Designing a minibinder against a FeoC domain protein

A lone tryptophan, flanked by lysines and close to an oily patch of leucine and methionine, marks the site on our target, a transcriptional regulator HTH-type FeoC domain-containing protein from Pseudomonadota. Nothing here has been tested at the bench: the structures and the effects on binding are all computed.

The target sequence: MILSELRNYLQDKRRVTLNDLVLHFHVDANALRGMLGKWISKGKVRISPAGSNCGSSCCKCDPLLTEIYEWVD

The starting minibinder, 93 residues long: SKEKAAEEALDLIKEVIEDVDDKDLRKIFLRELRKVRRHFEEVLAGLGGDPEEEMKAVARAMIELFDDIRELFDDVDEELASEIYSHIGEILN

Structure prediction before any mutation:
């Protein structure tokens, strides 16, 4: 089902953006954040910001495009 | 009967999903449940292959969906979960 597919995708890709997940699974970003958030609270997933291209203040960064999720073994 | 057990399991899983606080997760799980219910209704209508094998496929889909829910939500009542699995077990024999 959706959760096992998401887990397998994360384990295979290692590091994915939220936008990649939206495009691959055709699932609303907020639902994905909810699922990943549960896993983050359980220590199964780590969230990282993408490296800032402009530092912390020089451009508008879409959080959807900058969030990186990584499966923690 | 296997058909009654399937109906009971689907109804109970729906009740678990409707108690989920996150509206976006609730929508996703309800969508998954509708796919399983549609498959069950197709089997009842005599569509597809061997009815016994199709009912087992429905039961396996119910287990996968409910396991997904329980992976995310630790607070599902254990007695309710046992009842759900018991109905699914009746389908599988």
């Amino acid at each position: 089902m959706i959760l096992s597919e998401l887990r397998n995708y994360l384990q295979d890709k290692r590091r994915v953006t939220l936008n990649d997940l939206v495009l691959h699974f055709h699932v609303d970003a907020n639902a994905l954040r909810g699922m990943l958030g549960k896993w983050i609270s359980k220590g199964k997933v780590r969230i990282s910001p993408a490296g800032s291209n402009c530092g912390s203040s020089c451009c508008k960064c879409d959080p959807l495009l900058t969030e990186i999720y990584e499966w923690v073994d | 009967s296997k058909e009654k057990a399937a109906e009971e399991a689907l109804d109970l899983i729906k009740e678990v999903i409707e108690d989920v606080d996150d509206k976006d997760l609730r929508k996703i799980f309800l969508r998954e449940l509708r796919k399983v219910r549609r498959h069950f209704e197709e089997v009842l209508a005599g569509l597809g292959g061997d009815p016994e094998e199709e009912m087992k496929a429905v039961a396996r889909a119910m287990i996968e969906l409910f396991d997904d829910i329980r992976e995310l939500f630790d607070d599902v009542d254990e007695e309710l979960a046992s009842e759900i699995y018991s109905h699914i077990g009746e389908i599988l024999n």

The binder meets the site with its second and third helices and the loop after the third. Each round mutates the working design, the best so far, and is compared with it.

Q: We begin with I28V/F73N. The binder's Ile28, on helix 2, rests against target Val27 and Ala31, while its loop residue Phe73 leans on target Lys38. What happens when both shrink?

A: Predicted binding is about the same, so we keep the starting design. Val28 shifts to target Met35, and Asn73 finds no lasting partner. The ring's contact may be dispensable, though the two mutations could offset each other.

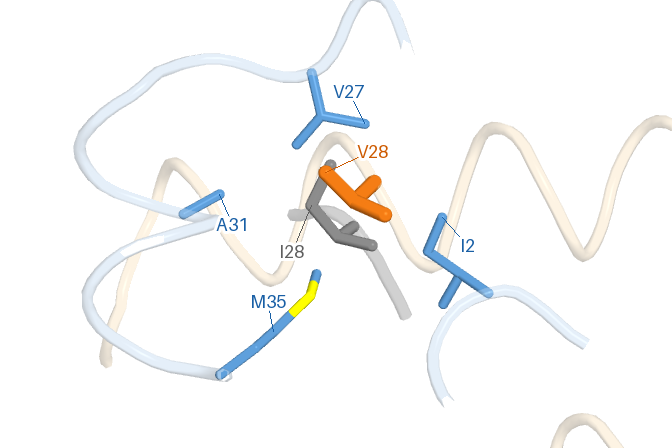
I28V, with the old side chain in gray, the new in orange, and target Ile2, Val27, Ala31 and Met35 in blue. Each close-up shows one of several predicted models, with close polar atoms joined by dashes; the text goes by what most predictions agree on, which may be fewer bonds.

Q: What about F73Y alone, which adds a hydroxyl to the ring lying against target Lys38?

A: The prediction hardly moves, and Phe73 stays. Tyrosine makes the same contact, so its hydroxyl seems to add little.

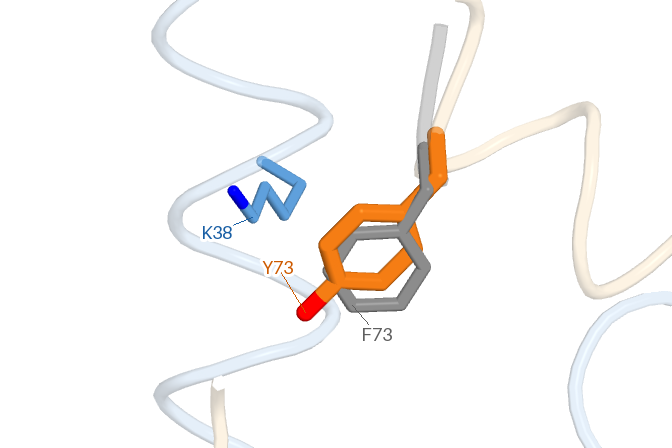
F73Y beside target Lys38.

Q: Binder Met55, on helix 3, has no regular contact with the target. What does M55F do?

A: It leaves predicted binding much as it was and is not kept. The new ring does not engage the target either.

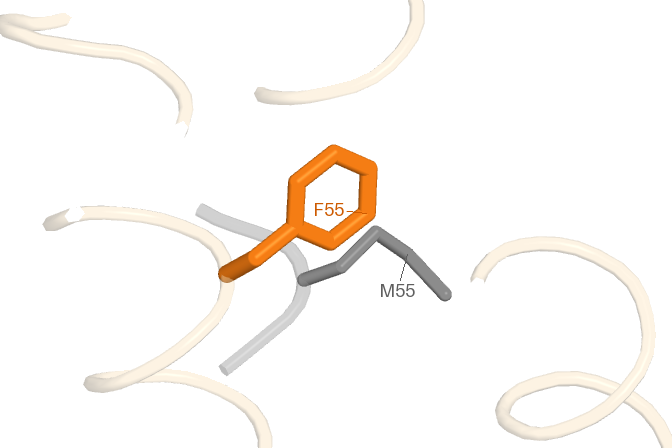
M55F, with no target residue near enough to draw.

Q: On helix 2, Leu25 covers target Ala31, Gly34 and Met35, and Arg31 grazes target His26 and Val27. How does L25I/R31S fare?

A: No real change is predicted, and we set it aside. Ile25 still covers Gly34 and Met35, while Ser31 makes no lasting contact. Another branched hydrophobic residue apparently serves at position 25.

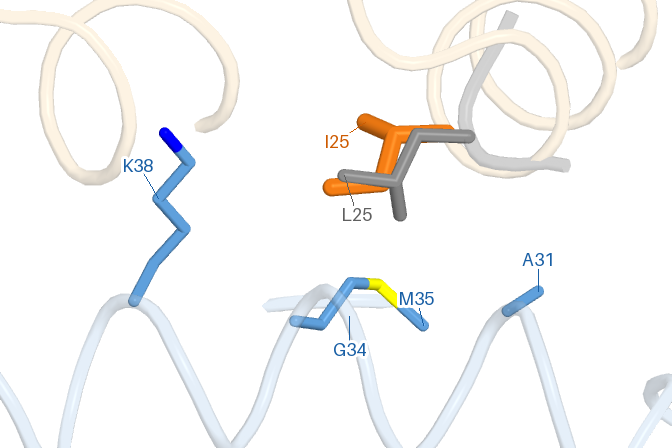
L25I with target Ala31, Gly34, Met35 and Lys38.

Q: Suppose that same arginine, skimming target His26 and Val27, turns hydrophobic through R31L. What follows?

A: Modelled binding stays level, so Arg31 remains. Leucine settles against nothing on the target, suggesting that the arginine's glancing contact contributes little.

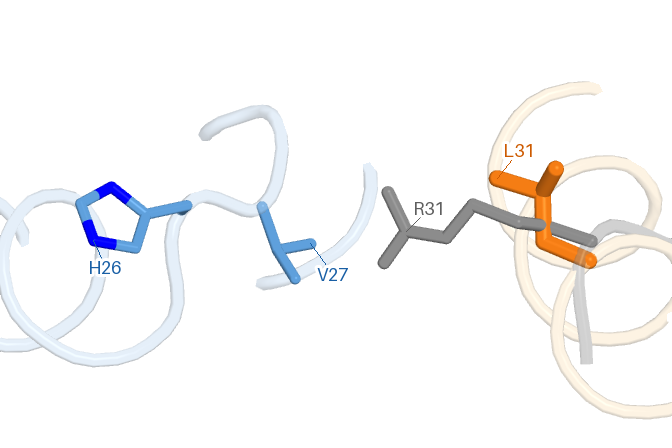
R31L near target His26 and Val27.

Q: On helix 3, Ala61 brushes target Met1, and Leu72 sits among target Leu3, Met35 and Lys38. What do you expect from A61G/L72A?

A: The pair is predicted to weaken binding greatly and is rejected. The binder can no longer be placed reliably, so there are no new contacts to read. Alanine probably leaves the oily patch unfilled, and glycine may loosen the helix, but we cannot divide the blame.

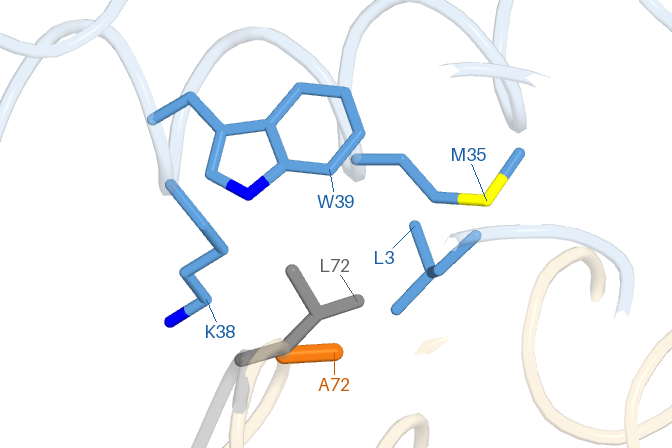
L72A with target Leu3, Met35, Lys38 and Trp39.

Q: Binder Glu71, on helix 3, forms salt bridges with target Arg7 and Lys44, touches Leu3 and Trp39, and hydrogen-bonds to that tryptophan. Asp22, in a binder loop, just reaches target Gly34. What comes of D22N/E71T?

A: These mutations are predicted to weaken binding, and neither is kept. Asn22 has no stable contact, Thr71 retains only Leu3, and binder Asp74 loses its salt bridge to target Lys42. New backbone hydrogen bonds elsewhere evidently do not compensate. A short, neutral threonine likely suits this positive patch poorly, although D22N may contribute.

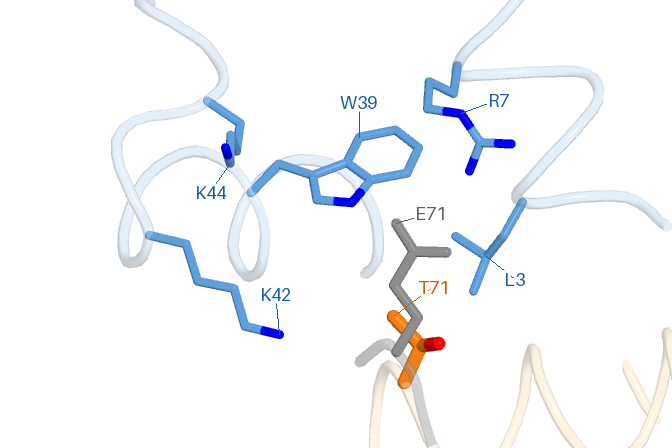
E71T with target Leu3, Arg7, Trp39, Lys42 and Lys44.

Q: Also on helix 3, Glu64 lightly touches target Met1, while Asp68 lies against target Leu3 and hydrogen-bonds to the backbone of Ile2 and Leu3. Where does E64I/D68G take us?

A: Toward weaker predicted binding, so the working design stands. No dependable bound arrangement emerges. Glycine has no side chain to accept hydrogen bonds and may destabilize the helix, but the isoleucine could also be responsible.

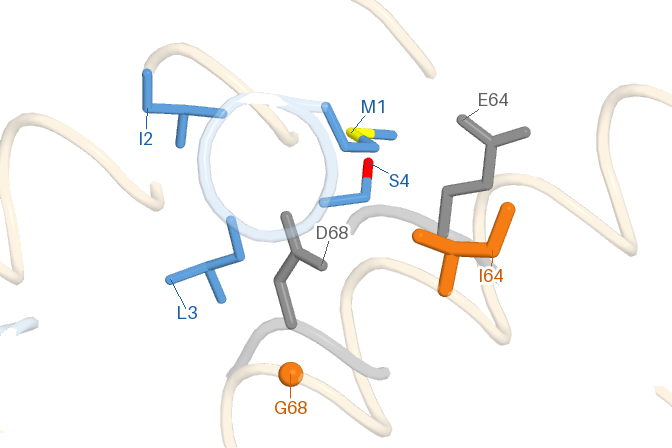
E64I/D68G with target Met1, Ile2, Leu3 and Ser4.

Q: Back on helix 2, Ile28 contacts target Val27 and Ala31, and Glu32 grazes target Met1. What if I28V/E32D trims a carbon from each?

A: This is predicted to strengthen binding greatly, and it becomes the working design. Val28 keeps Ala31, while Asp32 nestles against target Met1 and Ile2 and hydrogen-bonds to the Ile2 backbone. Binder Glu64 and Asp68 gain hydrogen bonds to target Ser4, though Asp68 gives up its bond to Leu3. The shorter acid plausibly suits the exposed backbone where the target's first helix begins, but neither mutation is tested alone.

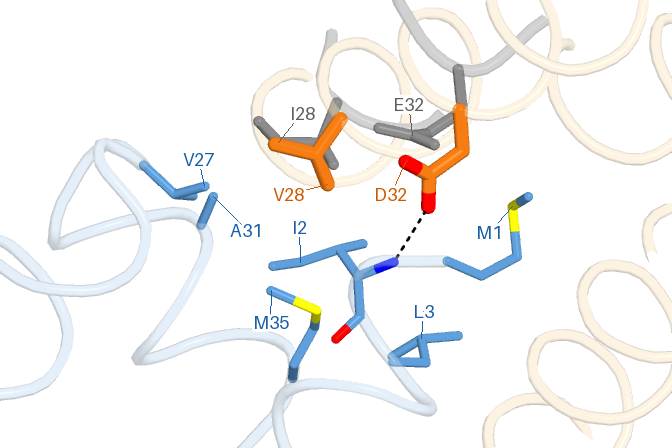
I28V/E32D with target Met1, Ile2, Leu3, Val27, Ala31 and Met35.

Q: Binder Glu64 now lies against target Met1 and bonds to Ser4, whereas Phe29, on helix 2, has no consistent target partner. How does F29V/E64L compare?

A: It is predicted to weaken binding, and we drop it. Leu64 only brushes Met1 and cannot hydrogen-bond to Ser4, and Val29 stays off the target. The cost may come from that lost bond, from altered packing within the binder, or both.

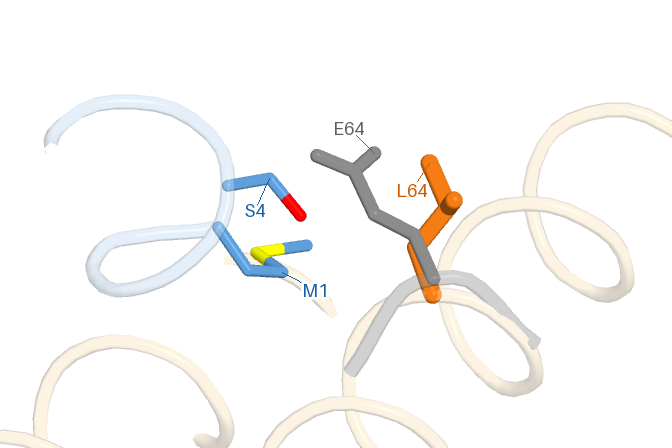
E64L beside target Met1 and Ser4.

Q: This round brings L25V/K35M, both on helix 2. Leu25 spans target Ala31, Gly34 and Met35, and the binder's Lys35 makes no lasting contact. What is your guess?

A: The pair is predicted to strengthen binding and joins the working design. Val25 holds target Gly34 and Met35, while the new methionine does not engage the target. Binder Val28, Arg31 and Glu71 gain packing against target Met35, Ile2 and Trp39, respectively. Perhaps valine lets the helix settle closer, though K35M may help indirectly.

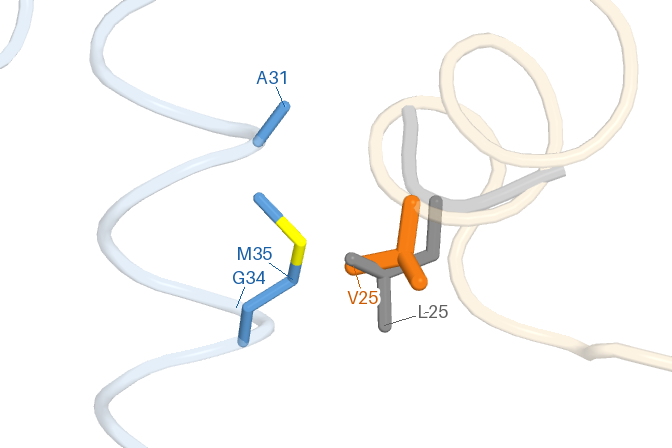
L25V with target Ala31, Gly34 and Met35.

Q: Binder Arg31 now touches target Ile2 and hydrogen-bonds to the His26 backbone. Binder Asp68 rests on target Leu3 and bonds to the backbone and side chain of Ser4. What does R31E/D68S do?

A: Predicted binding is essentially unchanged, and we pass it over. Glu31 has no steady partner, and Ser68 keeps only the Leu3 contact. The contacts do not explain why losing those bonds costs so little.

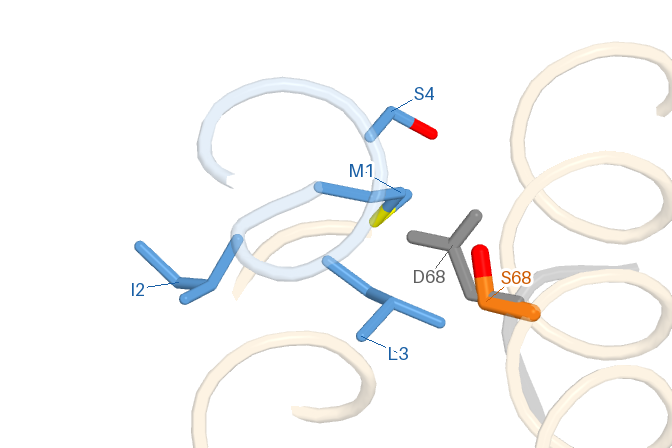
D68S with target Met1, Ile2, Leu3 and Ser4.

Q: L65Y/D68E enlarges two helix 3 residues: Leu65, against target Met1, and Asp68, against target Leu3 and Ser4. Which way does it go?

A: The larger pair is expected to weaken binding and is discarded. Tyr65 still meets Met1, and Glu68 touches Leu3 and bonds to Ser4. However, packing along helix 2 rearranges, and binder Glu71 loses its hydrogen bond to target Trp39. The added bulk may nudge the binder out of position.

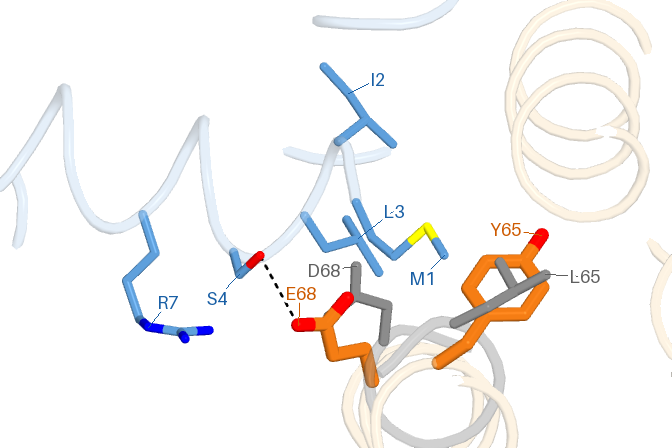
L65Y/D68E with target Met1, Ile2, Leu3, Ser4 and Arg7.

Q: Phe66, on helix 3, makes no sustained contact with the target. What do you make of F66L?

A: It is predicted to strengthen binding, so we carry it forward. Leu66 makes no sustained contact either, leaving the gain unexplained at the interface. Better packing between the binder's own helices is one possibility.

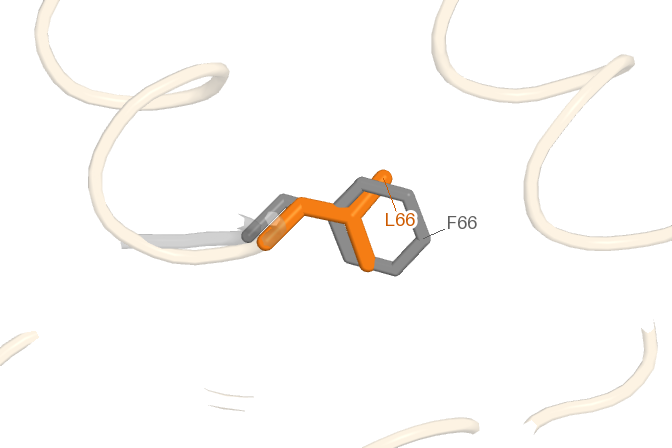
F66L, with no target residue close enough to show.

Q: Leu30, on helix 2, does not engage the target, and binder Phe73 still leans on target Lys38. What about L30E/F73Y?

A: The prediction is a near tie, and the working design is unchanged. Glu30 finds no partner, Tyr73 keeps Lys38, and binder Glu64 adds a hydrogen bond to the target's Met1 backbone. Either ring again seems acceptable.

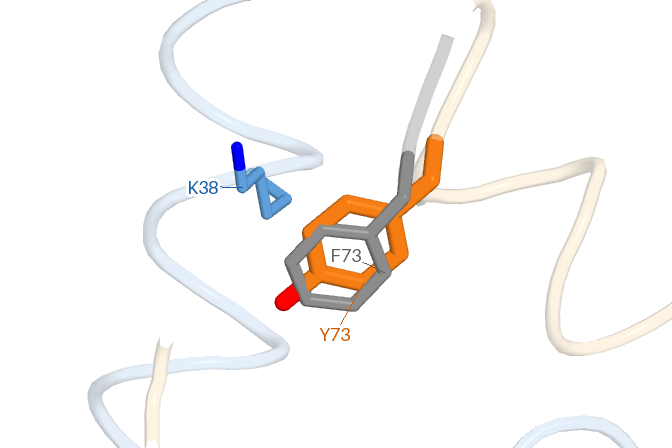
F73Y next to target Lys38.

Q: Consider R31M/E71A. Binder Arg31 contacts target Ile2 and the His26 backbone, while binder Glu71 pairs with target Arg7 and Lys44 and hydrogen-bonds to Trp39. What is the effect?

A: Binding is predicted to weaken sharply, and the pair is rejected. Met31 merely grazes Ile2, and Ala71 scarcely reaches target Lys42. Since other replacements at position 31 are tolerated and both rounds that remove Glu71 suffer, the lost glutamate is the likelier cause, though it is never changed alone.

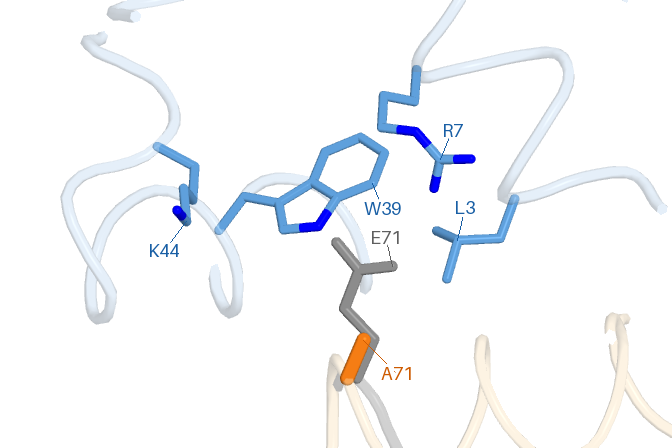
E71A with target Leu3, Arg7, Trp39 and Lys44.

The best design of the series carries L25V/I28V/E32D/K35M/F66L and is predicted to bind far more strongly than the start.

Its sequence: SKEKAAEEALDLIKEVIEDVDDKDVRKVFLRDLRMVRRHFEEVLAGLGGDPEEEMKAVARAMIELLDDIRELFDDVDEELASEIYSHIGEILN

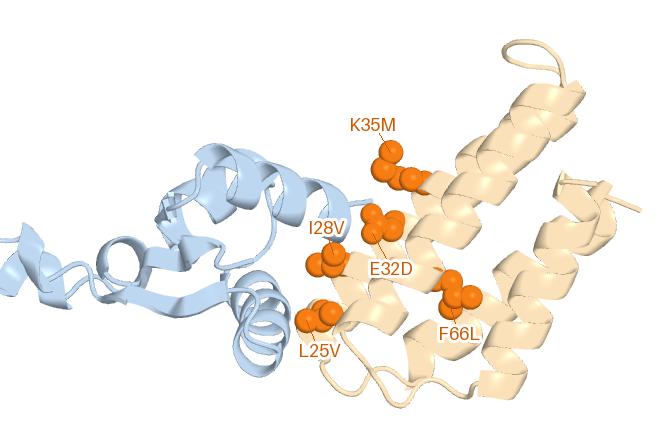
The final complex, with the target in pale blue, the binder in pale orange, and side chains that differ from the start as orange spheres.

So what does this target want? The predictions favor a hydrophobic center, with binder Leu72 against target Leu3, Met35, Lys38 and Trp39. Beside it they favor compact branched residues, Val25 over target Gly34 and Met35, and Val28 against target Ile2 and Met35. Binder Val36 and Leu65 cover target Met1.

Around that center they favor acids. Binder Glu71 reaches target Arg7, Lys44 and Trp39, and binder Asp74 pairs with target Lys42. At the target's N-terminus, binder Asp32 bonds to the backbone of Ile2, and binder Glu64 and Asp68 bond to Ser4, although a variant with serine at 68 holds level. Behind the interface, leucine is preferred to phenylalanine at binder position 66, while positions 31 and 73 appear permissive.

Judging from paired mutations, the predictions argue against shrinking the binder's Leu72, removing its acid at 71, making 64 hydrophobic, enlarging 65 and 68 together, or putting glycine into helix 3.